Designing an antibody Fv against a DUF2384 domain-containing protein

Our target is a DUF2384 domain-containing protein from Xanthomonadaceae: MSSQFSENNPRLAGPALKAFSEIAQAWSLTTSEQLSILGLAAGGGDVCLDAVAMGERSTQAIQRISYVIGIYRALHTIFPNRLQANAWVRQVNSGALFKGETALAVMCSGGTDGLSSVRQYLEAGGMIDV

We start from this antibody Fv, numbered sequentially along each chain: VH: QVQLQESGPGLVKPSETLSLTCTVSGFLSLLPEWHWVRQAPGKGLEWLGVIDFQGDTQYNTPFTSRLTISVDTSKNQFSLKLSSVTAADTAVYYCARDNLDPFDHWGQGTLVTVSS VL: EIVLTQSPDFQSVTPKEKVTITCRASQSVGNALHWYQQKPDQSPKLLIKHASESVSGIPSRFSGSGSGTDFTLTINSLEAEDAATYYCQQSYSRPFTFGQGTKLEIK

Predicted starting complex, target first:
Amino acid sequence: MSSQFSENNPRLAGPALKAFSEIAQAWSLTTSEQLSILGLAAGGGDVCLDAVAMGERSTQAIQRISYVIGIYRALHTIFPNRLQANAWVRQVNSGALFKGETALAVMCSGGTDGLSSVRQYLEAGGMIDV
Amino acid sequence: QVQLQESGPGLVKPSETLSLTCTVSGFLSLLPEWHWVRQAPGKGLEWLGVIDFQGDTQYNTPFTSRLTISVDTSKNQFSLKLSSVTAADTAVYYCARDNLDPFDHWGQGTLVTVSS
Amino acid sequence: EIVLTQSPDFQSVTPKEKVTITCRASQSVGNALHWYQQKPDQSPKLLIKHASESVSGIPSRFSGSGSGTDFTLTINSLEAEDAATYYCQQSYSRPFTFGQGTKLEIK
């Protein structure tokens, strides 16, 4: 964690949500997928992205968004074709981390640990046989 | 509407440190990365380095011992320090936004002259 | 580092003509090659991204093509306001690099 960035700073919620919405559009994420990634899928509630801007949930969501930004940037380093980079999260992957599921499934179900593992996998080289 | 503006002294003595700040205004996001690019008079564009929202940097190889880029997200600013300058460092210095469509927004540039 | 070599360095061109500028990379950059226009005393302006993608606000007379190592910027019907220096730039790997520039003048 960089000394110049605090994931606990509520003022960063707006800029973080803006980054997330840009990535969500690039990955064509459904609302359900977005809420799951941010840890806001609390059983059918009307959402919650506004709650991130306004409450205690902002700390966890900002942290999760920081991992999502890292994943997004790592993909565009690995895959110079932008469409290929954006498609990767929905590709089925048989490696040990993914176990035959997509990275998106791991990101939606694995909480902060799932997001961190996907980012670390990609930053370690992203050596994925296609 | 995103706008970038460089500021700092236009004249620096040899061997001293060149220090510039880029101020970003408009709709702000943590997604972009922030770059410094320079252009010596009559010459082409030279990439200096980049910083992301977490403060992680990469520098062009000739500058790794002299260049420091930093960010202050609370002020929407990022900064450049280049130590031990010589006349060869005289250039127009640009800050630029990289939103994966490379440099889609540039500051207007500031001339820094290194003069003994 | 990836070297980008533009051709020609300079061209004097009559309005309404088609202009072609090339950029050759020392190794493949996929489609991570972008074009900028710079007028005197101005900052660069993005014209074409990812080899051939249009940029909002840029006239349709500008187009780009190529992939890998060989790229072309085309101006289909040159206008007087197009007098400028043009740069290619790769974002495939760091350090990011620019071509040496191509200066267009109107005659």

Every structure and binding outcome here is a computational prediction, and none comes from an assay.

We begin with H:L100G, in CDR-H3. H: and L: mark the antibody's heavy and light chains, and target residues have no prefix. The leucine rests against the target's Y72, R73 and H76. The replacement leaves us with a far weaker predicted binder, so the starting Fv remains our working design. Glycine gives up that packing and only grazes R82, which suggests that this helical patch needs a substantial side chain to cover it.

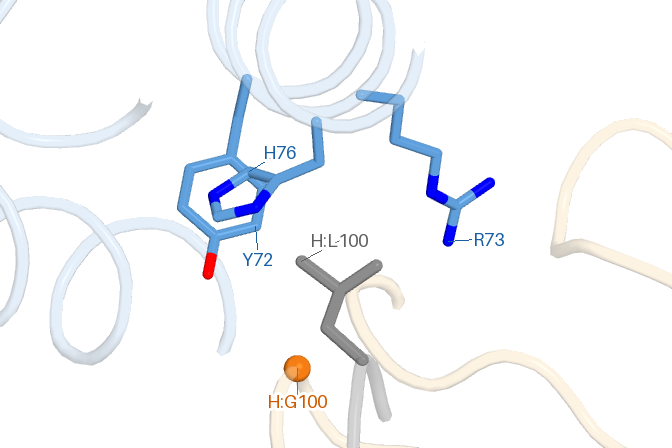
H:L100G is shown with the old side chain in gray, the new residue in orange and the target's Y72, R73 and H76 in blue. The close-ups each come from a single predicted structure, whose polar contacts are dashed; the description keeps to bonds found in a majority of the models.

Now take the same leucine, lying on Y72, R73 and H76, and consider H:L100I. If we make this replacement, binding is predicted to be better, and the variant becomes the working design. Isoleucine touches the same residues, while H:Q54 loses a hydrogen bond to S66. Branching closer to the backbone may suit the patch, but the contacts alone don't explain the gain.

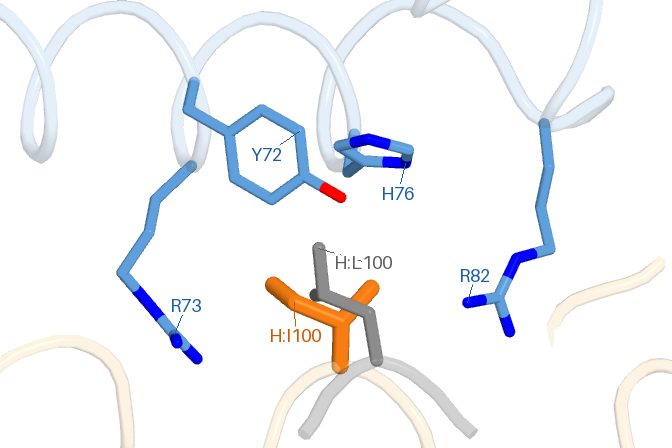
H:L100I appears beside the target's Y72, R73, H76 and R82.

Over in CDR-L1, L:N31W replaces an asparagine that hydrogen-bonds to the backbone of P80. The modelled interface is worse than the working design's, so we keep asparagine. Tryptophan lies against P80 without that bond, and L:H50 loses its packing with R82, although H:Q54 regains its bond to S66. A large ring is apparently a poor trade for a small polar group beside this target loop.

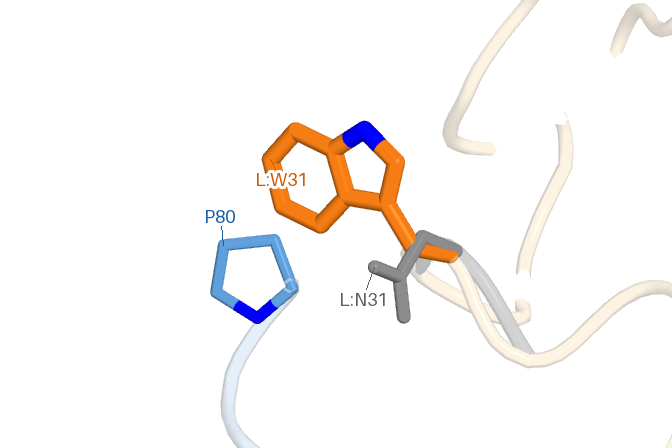
L:N31W is shown at the target's P80, with the old binder laid onto the new pose.

Next comes H:S29R, in CDR-H1, where the serine sits against K18 and hydrogen-bonds to E22. Predicted affinity drops sharply, and we keep serine. The variant has no reliable bound structure, so we can't read its contacts. You might expect arginine to pair with E22, but it may be too long for this spot, and it would bring positive charge toward K18.

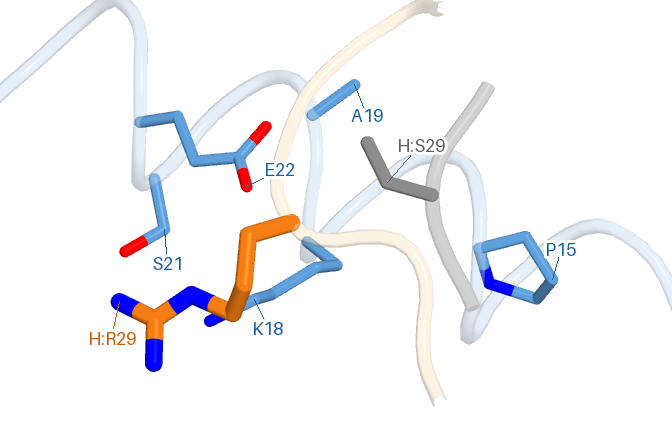
H:S29R is laid onto the earlier design's pose, among the target's P15, K18, A19, S21 and E22.

In CDR-H2, H:Q54D shortens a glutamine that leans on F5 and gives it a negative charge. The computed verdict is that this destabilizes binding, so glutamine stays. Aspartate still touches F5 and adds S2, but the neighbouring H:F53 comes away from S66 and I69, and H:D98 loses its salt bridge with R73. Those losses probably outweigh the extra contact near the target's N-terminus.

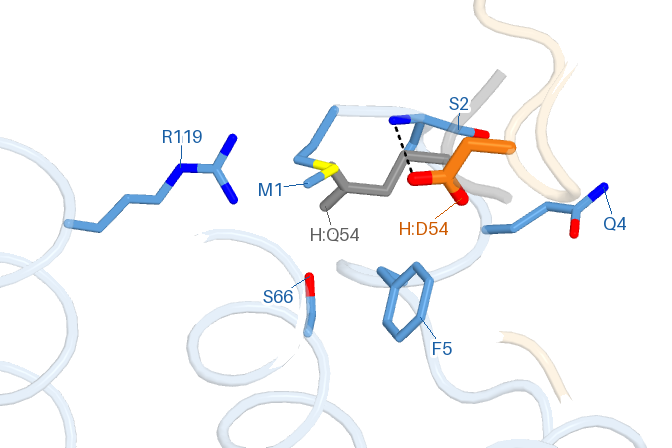
H:Q54D is drawn with the target's M1, S2, Q4, F5, S66 and R119.

Back in CDR-H1, H:L28Q replaces a leucine that only brushes P15 and K18. In silico, affinity is about on par with the working design, which we leave unchanged. Glutamine skims P15, while H:F27 gains packing with G14 and K18, and H:S29 with A19. Neither side chain at H:28 engages the target much, which may be why the exchange matters so little.

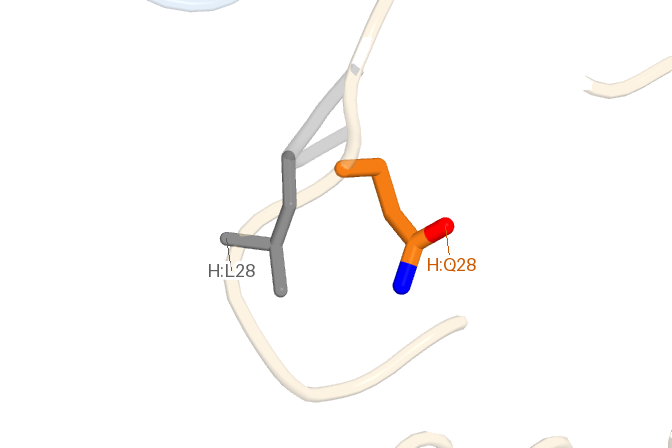
H:L28Q is shown with no target residue close enough to be drawn.

One position earlier, H:F27Y adds a hydroxyl to a phenylalanine that makes only glancing contact with P15. This leaves the antibody a stronger predicted binder, and we carry it forward alongside H:L100I. Tyrosine settles against K18 and E22 and hydrogen-bonds to E22. Along the same loop, H:L28 now packs against P15 and H:L31 reaches I69. The hydroxyl plausibly anchors the ring and helps seat the loop on the target's helices.

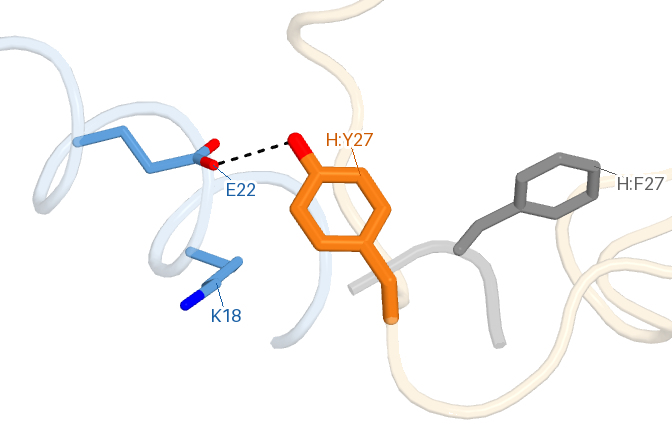
H:F27Y is shown by the target's K18 and E22, with the old binder laid onto the new pose.

Further along CDR-H1, H:P32G removes a proline that scarcely touches R73. If we make this replacement, binding is expected to be far poorer, so proline stays. No trustworthy pose emerges, and so slight a contact can't account for the loss. Proline restricts the backbone where glycine frees it, so its likely role is to hold the neighbouring residues in their binding shape.

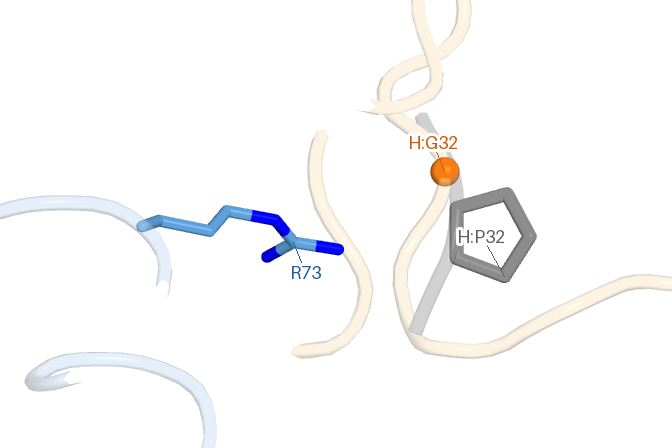
H:P32G appears next to the target's R73.

Next door, H:E33Y replaces a glutamate that lies against R73 and forms a salt bridge with it. The predicted interface is worse than that of the working design, and we retain glutamate. Tyrosine still packs against R73 but can't pair with its charge, and the H:D98 bridge to R73 goes too. H:D52 picks up a bridge to that arginine and H:F53 packs against it, yet these apparently don't make up for the original acidic partners.

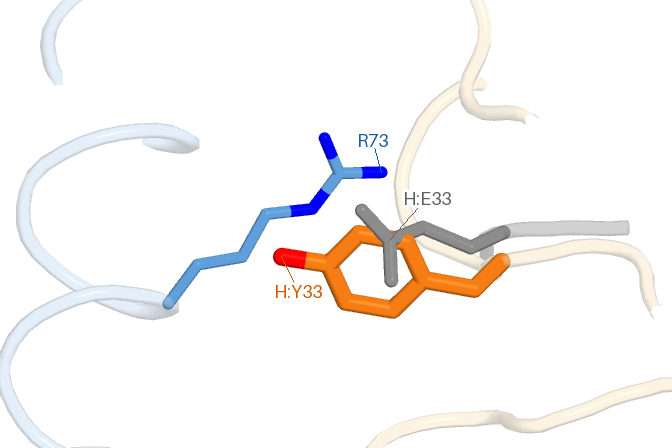
H:E33Y is drawn with the target's R73.

With H:I100L we restore the original CDR-H3 leucine, now with H:Y27 present, in place of the isoleucine covering Y72, R73 and H76. Computed affinity goes down, so isoleucine stays. Leucine keeps Y72 and H76 but loses R73. The H:D98 salt bridge disappears, as does the packing of H:L28 on P15 and H:L31 on I69. The preference for isoleucine thus holds in both backgrounds, perhaps because its shape fits better around R73.

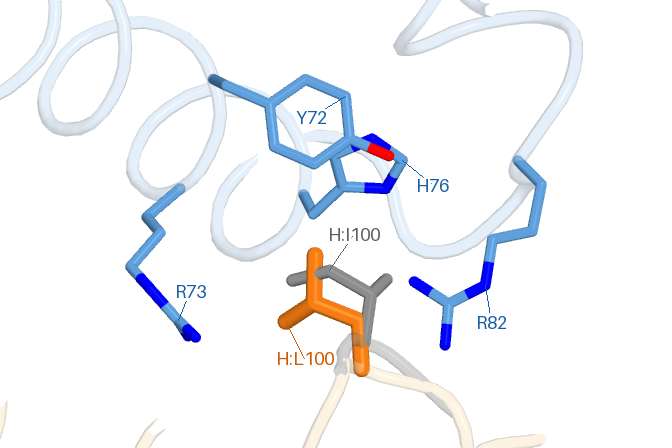
H:I100L is shown among the target's Y72, R73, H76 and R82.

In the light-chain framework, L:K49Q neutralizes a lysine whose positive charge sits close to that of R82. The prediction is that this destabilizes binding, and we keep lysine. Glutamine hardly reaches R82, and although L:H50 regains packing there, H:D101 loses its salt bridge to that arginine. H:L28 and H:L31 also shed some packing. The lysine may help position H:D101, so what looks like a repulsion could be part of a useful network of charges.

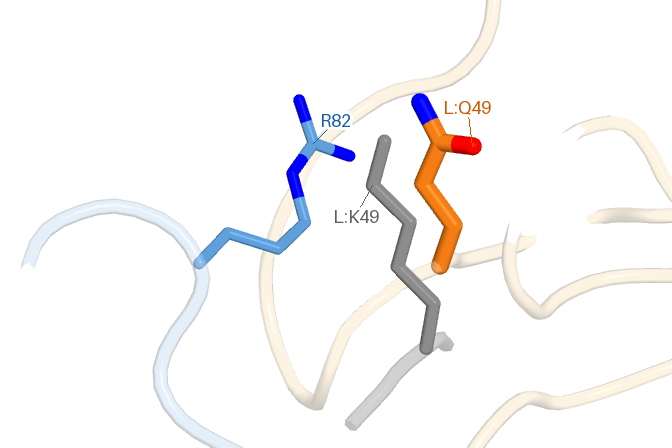
L:K49Q appears beside the target's R82.

Now consider H:L31K, in CDR-H1. This leucine nestles among A19, E22, I23, I69 and Y72, and its backbone hydrogen-bonds to R73. The replacement leaves a much weaker predicted binder, and we set it aside. The variant can't be placed on the target with confidence. The likely trouble is the cost of burying a charge in a largely hydrophobic pocket.

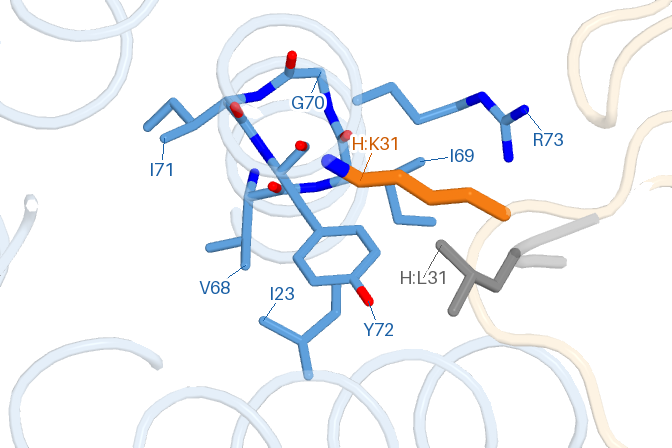
H:L31K is laid onto the earlier design's pose, near target residues including I23, I69, Y72 and R73.

In the same loop, H:Y27K replaces the tyrosine that rests on K18 and E22 and hydrogen-bonds to the latter. With this replacement, binding is predicted to be poorer, so tyrosine stays. Lysine touches K18 but makes no salt bridge with E22, and the antibody loses contacts from H:L28 to P15, H:L31 to I69 and H:T73 to L12. Since phenylalanine also falls short here, the ring and hydroxyl seem to work together.

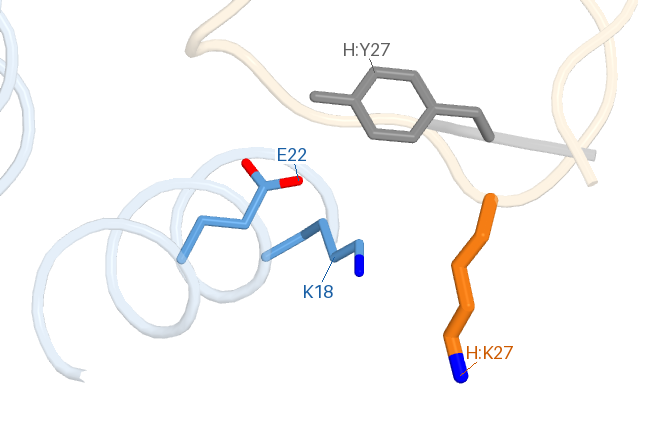
H:Y27K is drawn with the target's K18 and E22.

We return to H:S29R, this time with H:Y27 nearby. The serine touches K18 and hydrogen-bonds to both E22 and the backbone of A19. Predicted affinity again falls steeply, and the working design stands. Once more there is no dependable pose, which suggests that the tyrosine does nothing to make room for arginine.

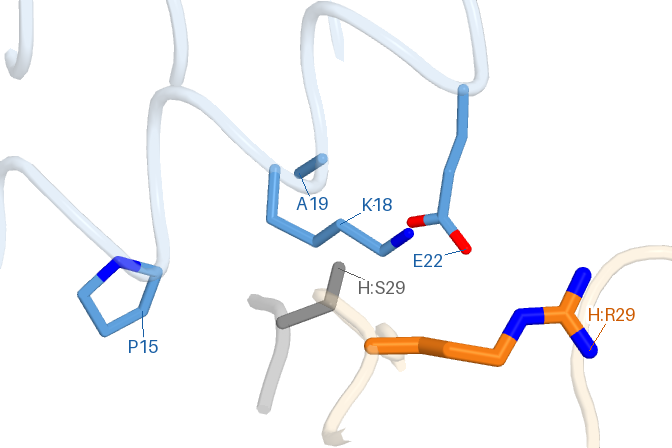
H:S29R is laid onto the earlier design's pose, beside the target's P15, K18, A19 and E22.

We also revisit H:Q54D in this background, where the glutamine still leans on F5. The computed verdict is strongly destabilizing, so we keep glutamine. Aspartate leaves F5 for M1 and S2 and forms hydrogen bonds with S2. Meanwhile H:L31 loses I69, H:T73 loses L12, and the H:D98 bridge to R73 breaks again. New bonds to a probably flexible chain end seem to be poor compensation for contacts with the helices.

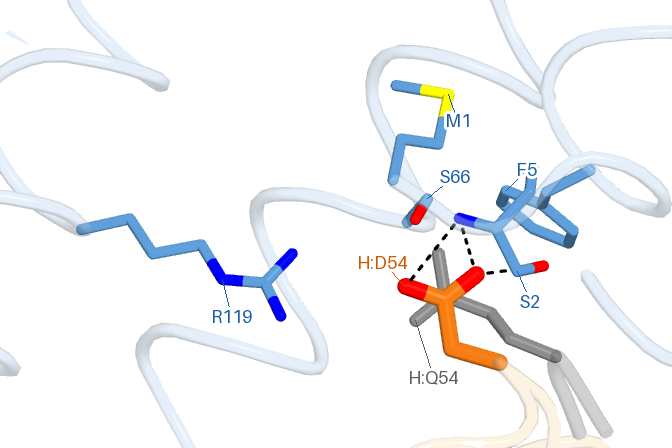
H:Q54D appears with the target's M1, S2, F5, S66 and R119.

With H:S29D we put an acid in place of the CDR-H1 serine that touches K18 and bonds to A19 and E22. In silico, affinity declines a long way relative to the working design, and serine stays. We get no convincing bound structure. Aspartate could be repelled by E22, but since both charges fare badly here, the simpler inference is that the site favors a small, neutral hydrogen-bond donor.

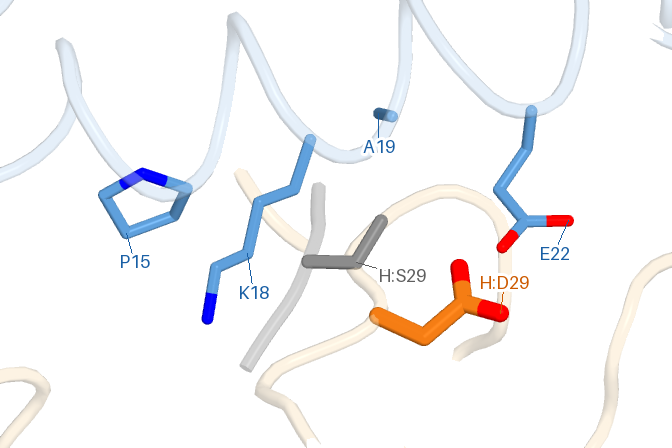
H:S29D is laid onto the earlier design's pose, among the target's P15, K18, A19 and E22.

The best design overall therefore carries H:L100I and H:F27Y. It is predicted to bind far better than the starting Fv, and its interface is modelled with confidence.

Here is its sequence: VH: QVQLQESGPGLVKPSETLSLTCTVSGYLSLLPEWHWVRQAPGKGLEWLGVIDFQGDTQYNTPFTSRLTISVDTSKNQFSLKLSSVTAADTAVYYCARDNIDPFDHWGQGTLVTVSS VL: EIVLTQSPDFQSVTPKEKVTITCRASQSVGNALHWYQQKPDQSPKLLIKHASESVSGIPSRFSGSGSGTDFTLTINSLEAEDAATYYCQQSYSRPFTFGQGTKLEIK

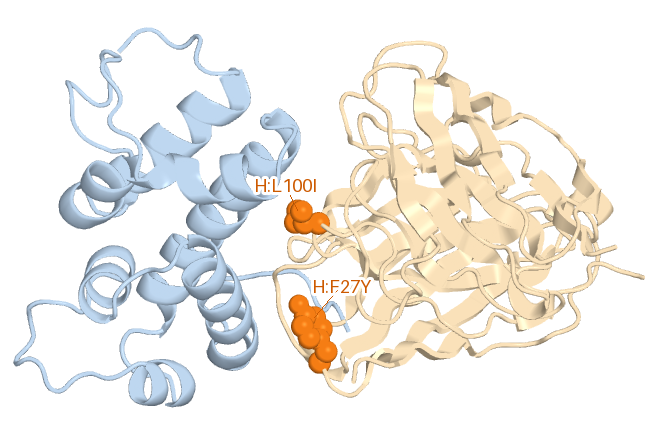
The whole final complex has the target in pale blue, the binder in pale orange and the side chains from H:F27Y and H:L100I as orange spheres.

So what does this target want from a binder? The predictions favor a CDR-H1 fitted closely to its helices. That means a hydroxyl-bearing ring at H:27 and a small serine at H:29, both bonding to E22, a hydrophobic leucine in the pocket at H:31, and proline at H:32, presumably for shape. H:28 tolerates either leucine or glutamine. H:L30 and H:F53 add nonpolar packing around F5, though no variant tests them, and neutral glutamine is preferred to aspartate at H:54.

Around R73, the predictions favor isoleucine at H:100 and acidic partners at H:33 and H:98. By P80 and R82, they favor keeping asparagine at L:31 and the H:D101 salt bridge, with L:K49 left in place. They argue against charge at H:29 or H:31, against glycine at H:32 or H:100, and against trading contacts on the helices for contacts with the target's N-terminal tail.